The target was ribosome maturation factor RimM from Bacteroidota.

Target sequence: MISLSEVVPIGQILKTHGIEGELSFQLNSEEFDFEDIPFLIFEMDGILVPFFLEEWRFKTEDSGFLKLEDVNNEKKARKFSGLTIYLQKKFFDIPETEIFGNHFFIGFQVFDKDGKLIGTIKDIDESTENVLFIIHNGEKEILIPVSEDYILHIDEKQKSIHMDLPEGLLEL

Starting antibody Fv, with heavy (HC) and light (LC) chains each numbered sequentially: VH: QVQLVQSGAEVKKPGSSVKVSCKASGYTDTNYIIHWVRQAPGQGLEWIGYILLFTDSTEYNQNFKDKATITADESTNTAYMELSSLRSEDTAFYFCARLNQESSYWGQGTTVTVSS VL: DIQLTQSPSSLSASVGDRVTMSCKSSQSLLFYYDDQNYLAWYQQKPGKAPKLLIYWASSPASGVPSRFSGSGSGTDFTLTISSLQPEDIATYYCHQRVASGTFGGGTKLEIK

Structure prediction before any mutation:
């Protein structure tokens, strides 16, 4: 039985490849590989479902093609397009922060110093030297600098981060 | 439109087994998972397990791992649940369901009665 | 395993009343990656299969009257009927889809 709290998003299926059921993928980190990984996990109809991994090959350091057991034609493979690839935490030998860096925090809920929910981290902007959390609260998008000076507490089990943010930052 | 039609009511002796069918019909381009749910007389809903039709992958509530076996035939779009070693406390309504993200489709229910 | 505790177990109210009922989870049902609470509310009338009312904690299913609303996040969820109607006599179940799908014990709603 696989709980959402036991998995980590490691990448995404992009599209089908060919007619035999192959899928192109993009990973969140160049340090990840599929060696010794028996299955990948995908959400289907609100349920986390394991799919046994048959074959894989990389095209770049973080992208390539993979083949899942019993997904043997393009029609079945098409159901995976755009889906997030999940892996059970127990398959990691090293801390998730070392594997994912700042991307480890994608999906964390952000709270201010008073415990008020600011939103959920949906992405990381690393295009400049000033790395930003991209936080969504409904349709509202909030950009918060990634700085240890703002971080009060990280709860990895609850996937939450408490921050002491400068006044006015949330009103921009 | 998805419809789930279950096999008819069953009366069984203790120690025997029963196999309930659940046939899906209609447009189902997003329906990959059939759930089974039990409801004893006057009781709440109790999830038994599911099957992913196109890979036959199953998951069970731990309380039912030794009681229920869920199978499927993708070519006929039919799921099955077999209950073994029936006891009087297995007397219940048994539902199959497809539980999509934004909708649900339930079979009409199958009464299984275990009586001597 | 995720435990869902519904309260009250039974509830009696008059037509037109605002009715609330609670579902509490032993673990968070909020998945941080997609910002969704994997909780649904079902209505079951006597002798019938359950009917989906609310998905993702707060989204009404197709054809559900506007008097039904869901709220809450994480571990605490509420179903509200803003103005009770005679046809709302039913048992209401919450259902989680985080770990193999379990149901709460139900809240039986009766009309005075």
């Amino acid at each position: 039985m696989i709980s959402l709290s036991e998995v980590v998003p490691i990448g995404q299926i992009l599209k089908t490849h060919g007619i035999e059921g192959e899928l192109s993928f993009q990973l969140n980190s160049e340090e990840f590989d599929f060696e010794d990984i028996p299955f990948l996990i995908f959400e289907m109809d609100g349920i986390l479902v394991p799919f046994f991994l048959e074959e894989w090959r990389f095209k770049t350091e973080d992208s390539g093609f993979l083949k899942l057991e019993d997904v043997n034609n393009e029609k079945k493979a098409r159901k995976f397009s755009g889906l997030t690839i999940y892996l059970q935490k127990k398959f990691f030998d090293i801390p998730e922060t070392e594997i994912f860096g700042n991307h480890f925090f994608i999906g964390f809920q952000v709270f201010d110093k008073d415990g008020k929910l600011i939103g959920t981290i949906k992405d990381i902007d690393e295009s400049t030297e000033n790395v930003l959390f991209i936080i969504h609260n409904g349709e509202k998008e909030i950009l918060i600098p990634v700085s240890e000076d703002y971080i009060l507490h990280i709860d990895e089990k609850q996937k939450s981060i408490h921050m002491d943010l400068p006044e006015g930052l949330l009103e921009l | 439109q998805v419809q789930l039609v279950q096999s008819g009511a069953e009366v069984k002796k203790p120690g025997s087994s029963v196999k309930v069918s659940c046939k899906a019909s209609g447009y189902t381009d997003t329906n990959y998972i059939i759930h089974w749910v039990r409801q004893a007389p006057g009781q709440g809903l109790e999830w038994i397990g599911y099957i992913l039709l196109f890979t036959d992958s199953t998951e069970y509530n731990q309380n039912f791992k030794d009681k229920a076996t869920i199978t499927a035939d993708e070519s006929t779009n039919t799921a099955y649940m077999e209950l073994s070693s029936l006891r009087s406390e297995d007397t219940a309504f048994y539902f199959c369901a497809r539980l999509n993200q934004e909708s649900s489709y339930w079979g009409q229910g199958t009464t299984v009665t275990v009586s001597s | 395993d995720i435990q869902l505790t519904q309260s009250p177990s039974s509830l009696s109210a008059s037509v037109g009343d605002r009715v609330t009922m609670s579902c509490k989870s032993s673990q968070s049902l909020l998945f941080y990656y997609d910002d969704q609470n994997y909780l649904a509310w079902y209505q079951q009338k006597p002798g019938k299969a359950p009917k989906l009312l609310i998905y993702w904690a707060s989204s009404p299913a197709s054809g559900v009257p506007s008097r039904f609303s869901g709220s809450g996040s994480g571990t605490d969820f509420t179903l509200t009927i803003s103005s009770l109607q005679p046809e709302d006599i039913a048992t209401y179940y919450c259902h989680q889809r985080v770990a193999s799908g379990t149901f709460g014990g139900g809240t039986k709603l009766e009309i005075k």

All structures and effects described here came from computation, and none was measured experimentally.

The first trial, HC Q101Y in CDR-H3, left predicted binding about the same. Glutamine had only grazed the target's E43, D45 and G46, whereas tyrosine lay against E43 and G46. Covering this polar loop more fully brought no evident benefit, and the starting antibody remained the working design.

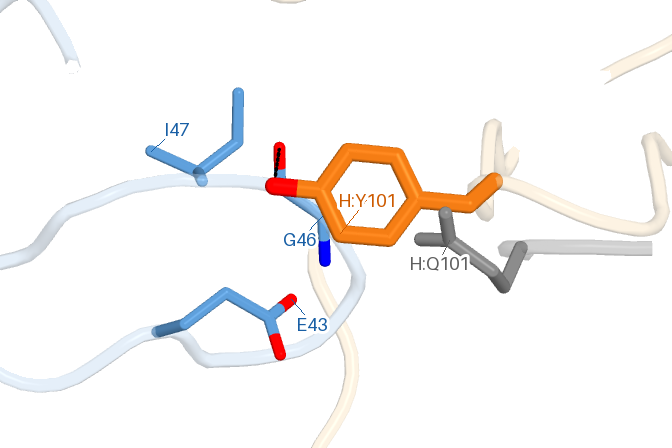
HC Q101Y near target E43, G46 and I47, with the old side chain gray, the new one orange and target residues blue. The close-ups each come from a single predicted structure, whose polar contacts are dashed; the text counts only contacts that most of the models share.

The second trial combined HC T30E in CDR-H1 with HC F54L and S57Y in CDR-H2. Predicted binding was much stronger. HC E30 just reached the target's K75, where threonine had made no steady contact. HC L54 gave up phenylalanine's contacts with target M44 and F51, but still touched K76 and F80 and kept the backbone hydrogen bond to K76. HC Y57 rested against target V49 and P50, which serine had hardly reached. Covering that nonpolar patch plausibly helped, although this trial alone could not apportion the credit. All three replacements entered the working design.

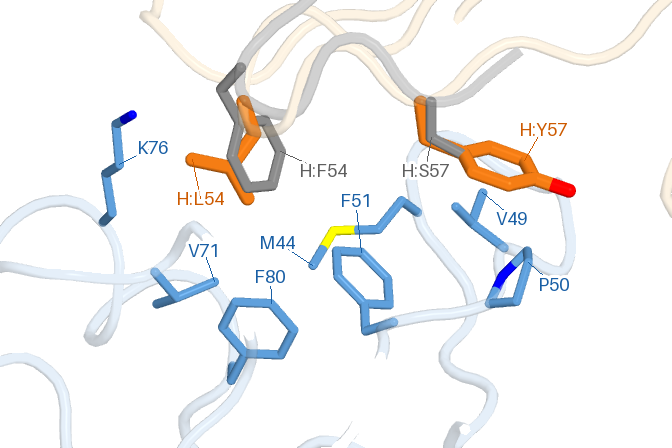
HC F54L and S57Y with target M44, V49, P50, F51, K76 and F80.

With HC Y57V in the third trial, predicted affinity decreased. Valine only brushed the target's V49 and lost P50. Like the original serine, it was apparently too short to cover the patch, so hydrophobicity without reach was not enough. Tyrosine was retained.

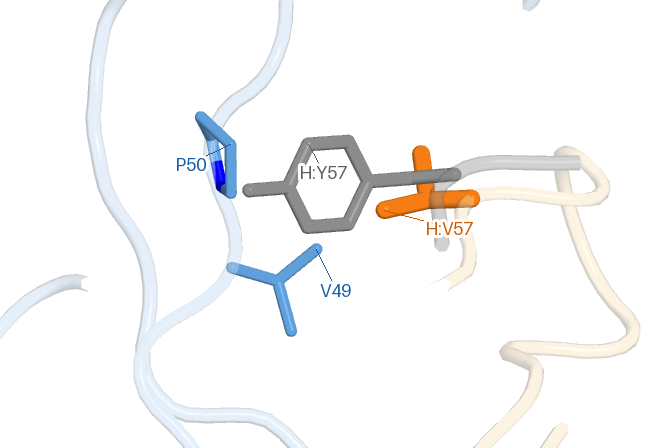
HC Y57V beside target V49 and P50.

The fourth trial made three replacements in CDR-H2, HC Y50V, L52F and E59D, and predicted binding was much weaker. Locally, little seemed amiss: HC V50 still met the target's I47, HC F52 added V49 to its contact with F51, and HC D59 lay closer against M1. However, HC L54 lost both its hydrogen bond to target K76 and its contact with F80, and HC T55 left target D70. The combination may have displaced the tip of the loop, and it was discarded.

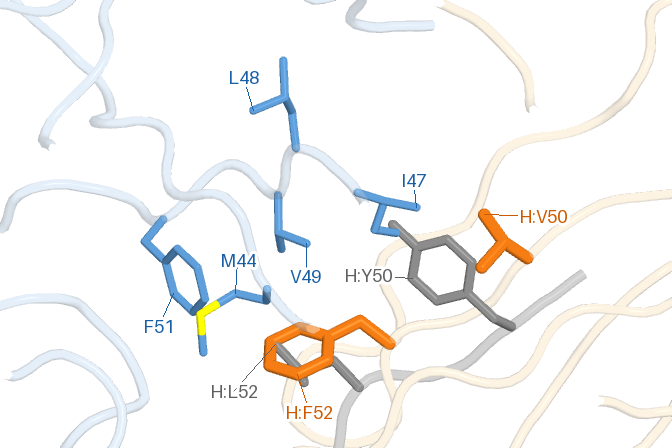
HC L52F and Y50V near target I47, V49 and F51.

The fifth trial, LC V98Y in CDR-L3, produced no clear change in predicted affinity. Valine had touched the target's S3 and L4. Tyrosine touched L4 and S5, with a hydrogen bond between its backbone and that of L4. The target's N-terminal segment seemed to accommodate either size, and valine stayed.

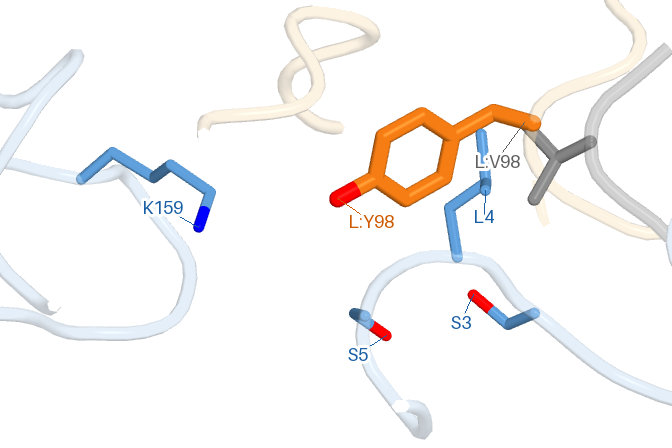
LC V98Y alongside target S3, L4 and S5.

In the sixth trial, HC Q101R left predicted binding essentially unchanged. Glutamine's hydrogen bond to the backbone of target G46 gave way to a salt bridge with target E43, while LC Y38 lost its own hydrogen bond to E43. One polar arrangement appeared simply to replace another, and arginine was not adopted.

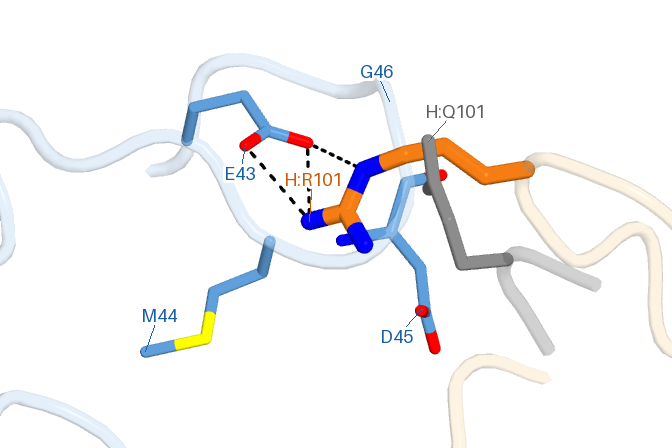
HC Q101R near target E43, D45 and G46.

The seventh trial brought together LC Y32G and Y38W in CDR-L1 and LC A99G in CDR-L3. Predicted affinity decreased. The glycines lost the contacts that LC Y32 had made with target G107 and K159 and that LC A99 had made with target I2. LC W38 touched target E43 and L48 but lacked tyrosine's hydrogen bond to E43. Lost surface and added loop flexibility could both have contributed, and none of the three was kept.

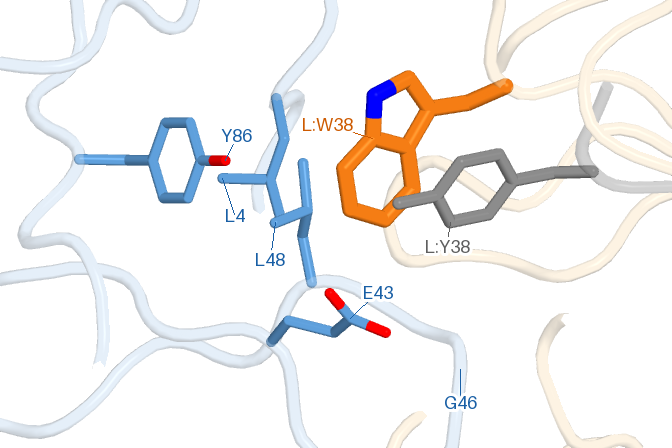
LC Y38W among target L4, E43, G46 and L48.

After LC Y32I alone, in the eighth trial, predicted binding was comparable to that of the working design. Isoleucine kept the contact with target K159 and gave up G107, suggesting that an aromatic ring was dispensable here. The hydrogen bond from LC Y38 to target E43 also disappeared, so its loss probably did not explain the preceding result. The working design kept tyrosine.

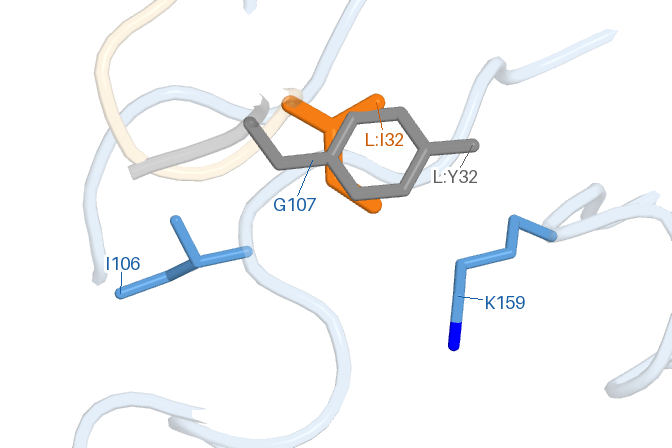
LC Y32I near target I106, G107 and K159.

The ninth trial, LC D35Y in CDR-L1, made little difference to predicted affinity. Aspartate had formed a salt bridge with the target's K122, while tyrosine leaned against I106 instead. Either the ion pair was worth little, as is common where water competes, or the nonpolar contact compensated for it. Aspartate remained.

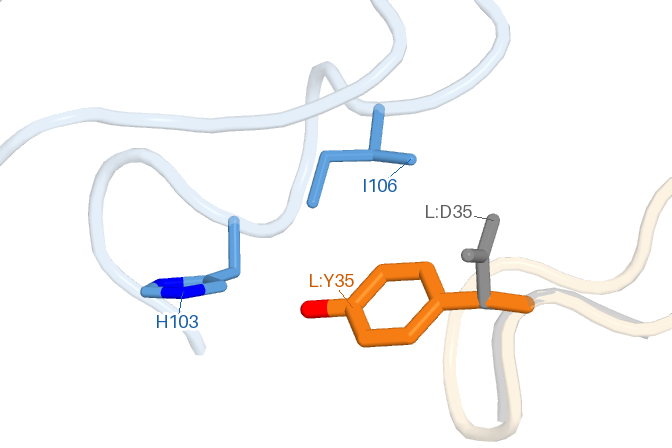
LC D35Y with target H103 and I106.

In the tenth trial, HC I33V in CDR-H1, predicted affinity increased. Valine preserved isoleucine's contacts with target M44, D45 and I47 and added a backbone hydrogen bond to D45. Nearby, HC R98 settled against D45, and HC Y50 reached target V49. Removing a single methylene group probably let this target loop sit closer without sacrificing nonpolar contact. The replacement joined the working design.

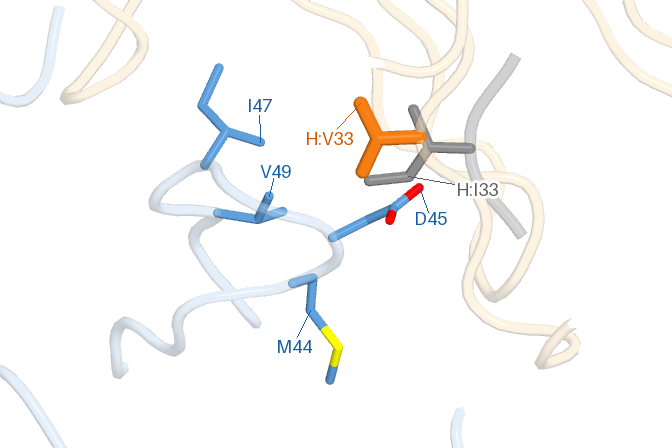
HC I33V with target M44, D45, I47 and V49.

The eleventh trial restored phenylalanine through HC L54F, and predicted binding was weaker. The ring added target M44, F51 and K79 to leucine's contacts with K76 and F80, and the backbone hydrogen bond survived. Elsewhere, HC R98 no longer lay against target D45, and LC Q27 lost a hydrogen bond to target S3. The bulkier residue may have fitted locally at the expense of the overall seating. Leucine was retained, now with evidence of its own benefit.

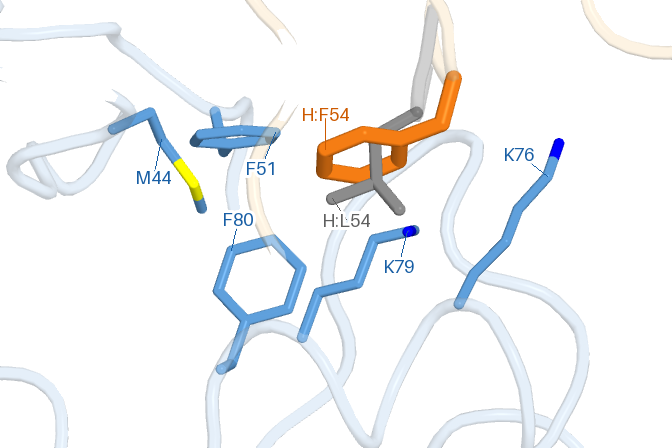
HC L54F among target M44, F51, K76, K79 and F80.

The twelfth trial combined HC Y50E with LC F31Y in CDR-L1 and LC A99V. Predicted affinity stayed roughly level. HC E50 kept target I47 but lost V49. LC Y31 still touched target L4 and Y86, and exchanged a nonpolar contact with V7 for a hydrogen bond to its backbone. LC V99 met target M1 and S3 instead of I2. HC L54 again lost its hold on the K76 backbone and F80, so that loss was not always accompanied by a net penalty. Gains and losses may have cancelled, and the set was not carried forward.

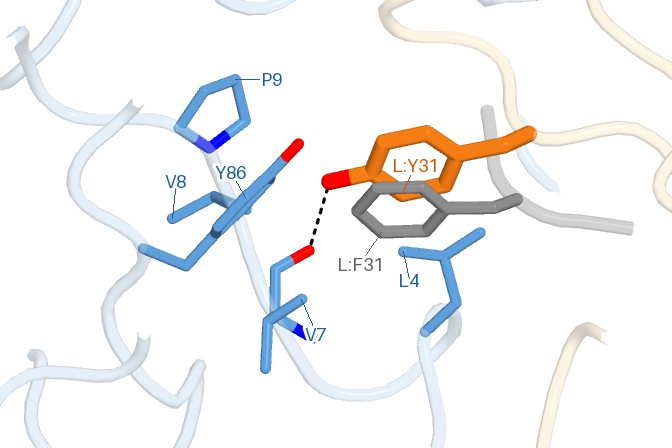
LC F31Y near target L4, V7 and Y86.

Predicted binding was also similar after LC Y33Q, the thirteenth trial, in CDR-L1. Glutamine maintained tyrosine's contact with target P9 and touched Y86 in place of T84. A long polar side chain apparently served this surface as well as a ring did, and the working design was left unchanged.

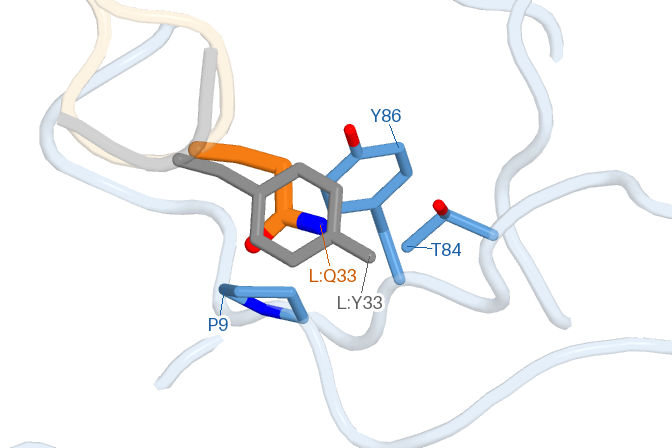
LC Y33Q beside target P9, T84 and Y86.

The fourteenth trial introduced HC D29N in CDR-H1, LC L29I in CDR-L1 and LC S100R in CDR-L3. Predicted binding was weaker. The first two positions remained on the fringes of target K79 and L4, respectively. LC R100 reached target M1, whereas serine had skimmed I47, and LC Q27 lost its hydrogen bond to target S3. These modest shifts did not clearly explain the result, and the replacements were dropped.

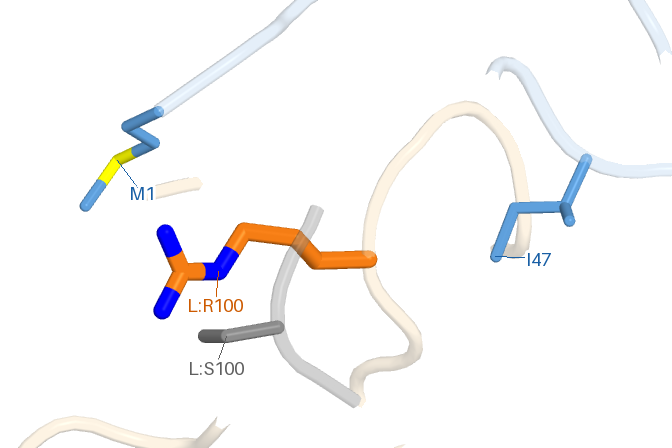
LC S100R near target M1 and I47.

In the fifteenth trial, HC L54Y, HC R98L in CDR-H3 and LC Y32G were made together, and predicted affinity decreased sharply. The complex could not be modelled reliably, so the new contacts were unknown. The replacements removed the salt bridge from HC R98 to target D45, returned a ring to the site beside target K76 and F80, and deleted the side chain that had touched target K159. Any of these could have mattered, and none was adopted.

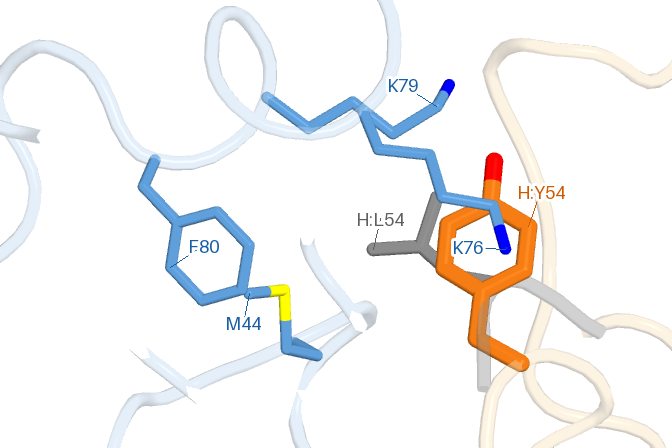
HC L54Y with target M44, K76, K79 and F80.

The sixteenth trial comprised HC Y57Q, HC N100K in CDR-H3 and LC D34T in CDR-L1, and gave weaker predicted binding. HC Q57 formed a hydrogen bond to the backbone of target P50 but no longer covered V49 and P50. HC position 100 stayed marginal to target D45, and LC position 34 made no steady contact before or after. Loss of the tyrosine was the likeliest cause, in keeping with the valine result, though it was not isolated here. The set was rejected.

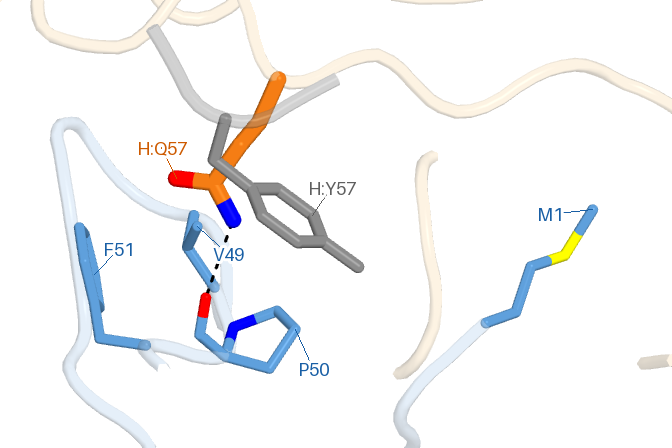
HC Y57Q near target V49, P50 and F51.

With HC D29Y, HC T55Y in CDR-H2 and LC Q27N in CDR-L1, the seventeenth trial, predicted affinity decreased. HC Y29 lost aspartate's faint contact with target K79, and the shorter LC N27 lost the hydrogen bond to target S3. Where threonine had touched target F51 and D70, HC Y55 spread across M44, F51, K76 and F80 and hydrogen-bonded to the K76 backbone. Meanwhile, HC L54 lost its own bond to K76, and HC L52 left F51. The ring may have displaced its neighbors rather than added to them, and the working design stood.

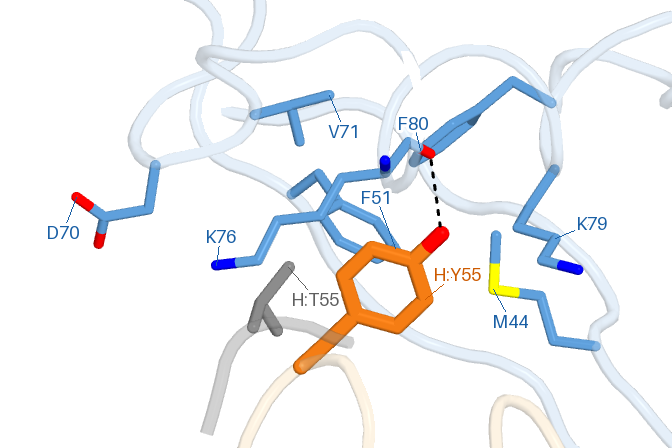
HC T55Y among target M44, F51, D70, K76 and F80.

The best design overall carried HC T30E, I33V, F54L and S57Y, with the light chain unchanged. Its predicted binding was much stronger than that of the starting antibody, and its interface was modelled with confidence.

Final sequence: VH: QVQLVQSGAEVKKPGSSVKVSCKASGYTDENYVIHWVRQAPGQGLEWIGYILLLTDYTEYNQNFKDKATITADESTNTAYMELSSLRSEDTAFYFCARLNQESSYWGQGTTVTVSS VL: DIQLTQSPSSLSASVGDRVTMSCKSSQSLLFYYDDQNYLAWYQQKPGKAPKLLIYWASSPASGVPSRFSGSGSGTDFTLTISSLQPEDIATYYCHQRVASGTFGGGTKLEIK

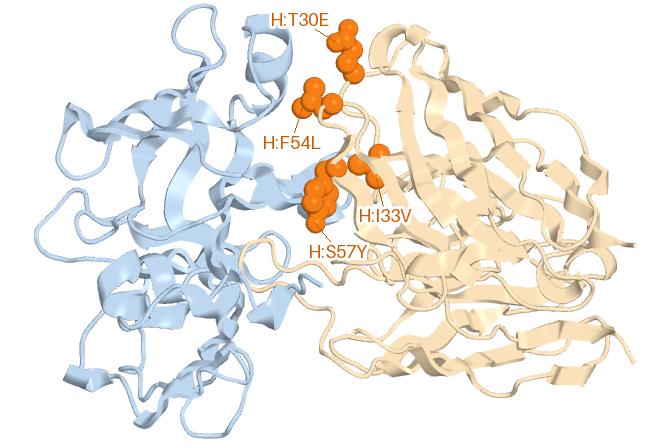
The final complex, with the target pale blue, the binder pale orange and side chains that differ from the start as orange spheres.

Taken together, the predictions favored a close heavy-chain fit along the target's M44 to F51 stretch and the helix bearing K76 and F80. The best-supported preferences were a compact valine at HC 33 against M44, D45 and I47, leucine rather than phenylalanine at HC 54 against K76 and F80, and a broad aromatic side chain at HC 57 over V49 and P50. The final model also paired HC R98 with target D45, HC E30 with K75 and the framework residue HC E74 with K76, although none of these salt bridges was tested alone.

The light chain covered the target's N-terminal segment, Y86 and K159. Its positions 32, 33, 35 and 98, like HC 101, accepted different chemistry without a predicted gain. The predictions argued against shortening HC 57 and, less certainly because the replacements came in groups, against adding rings at HC 52 or 55, removing the charge at HC 98 or introducing glycines into the light-chain loops. Extra contacts alone did not reliably mean stronger predicted binding, and the favored side chains were those that fitted their sites while leaving their neighbors well seated.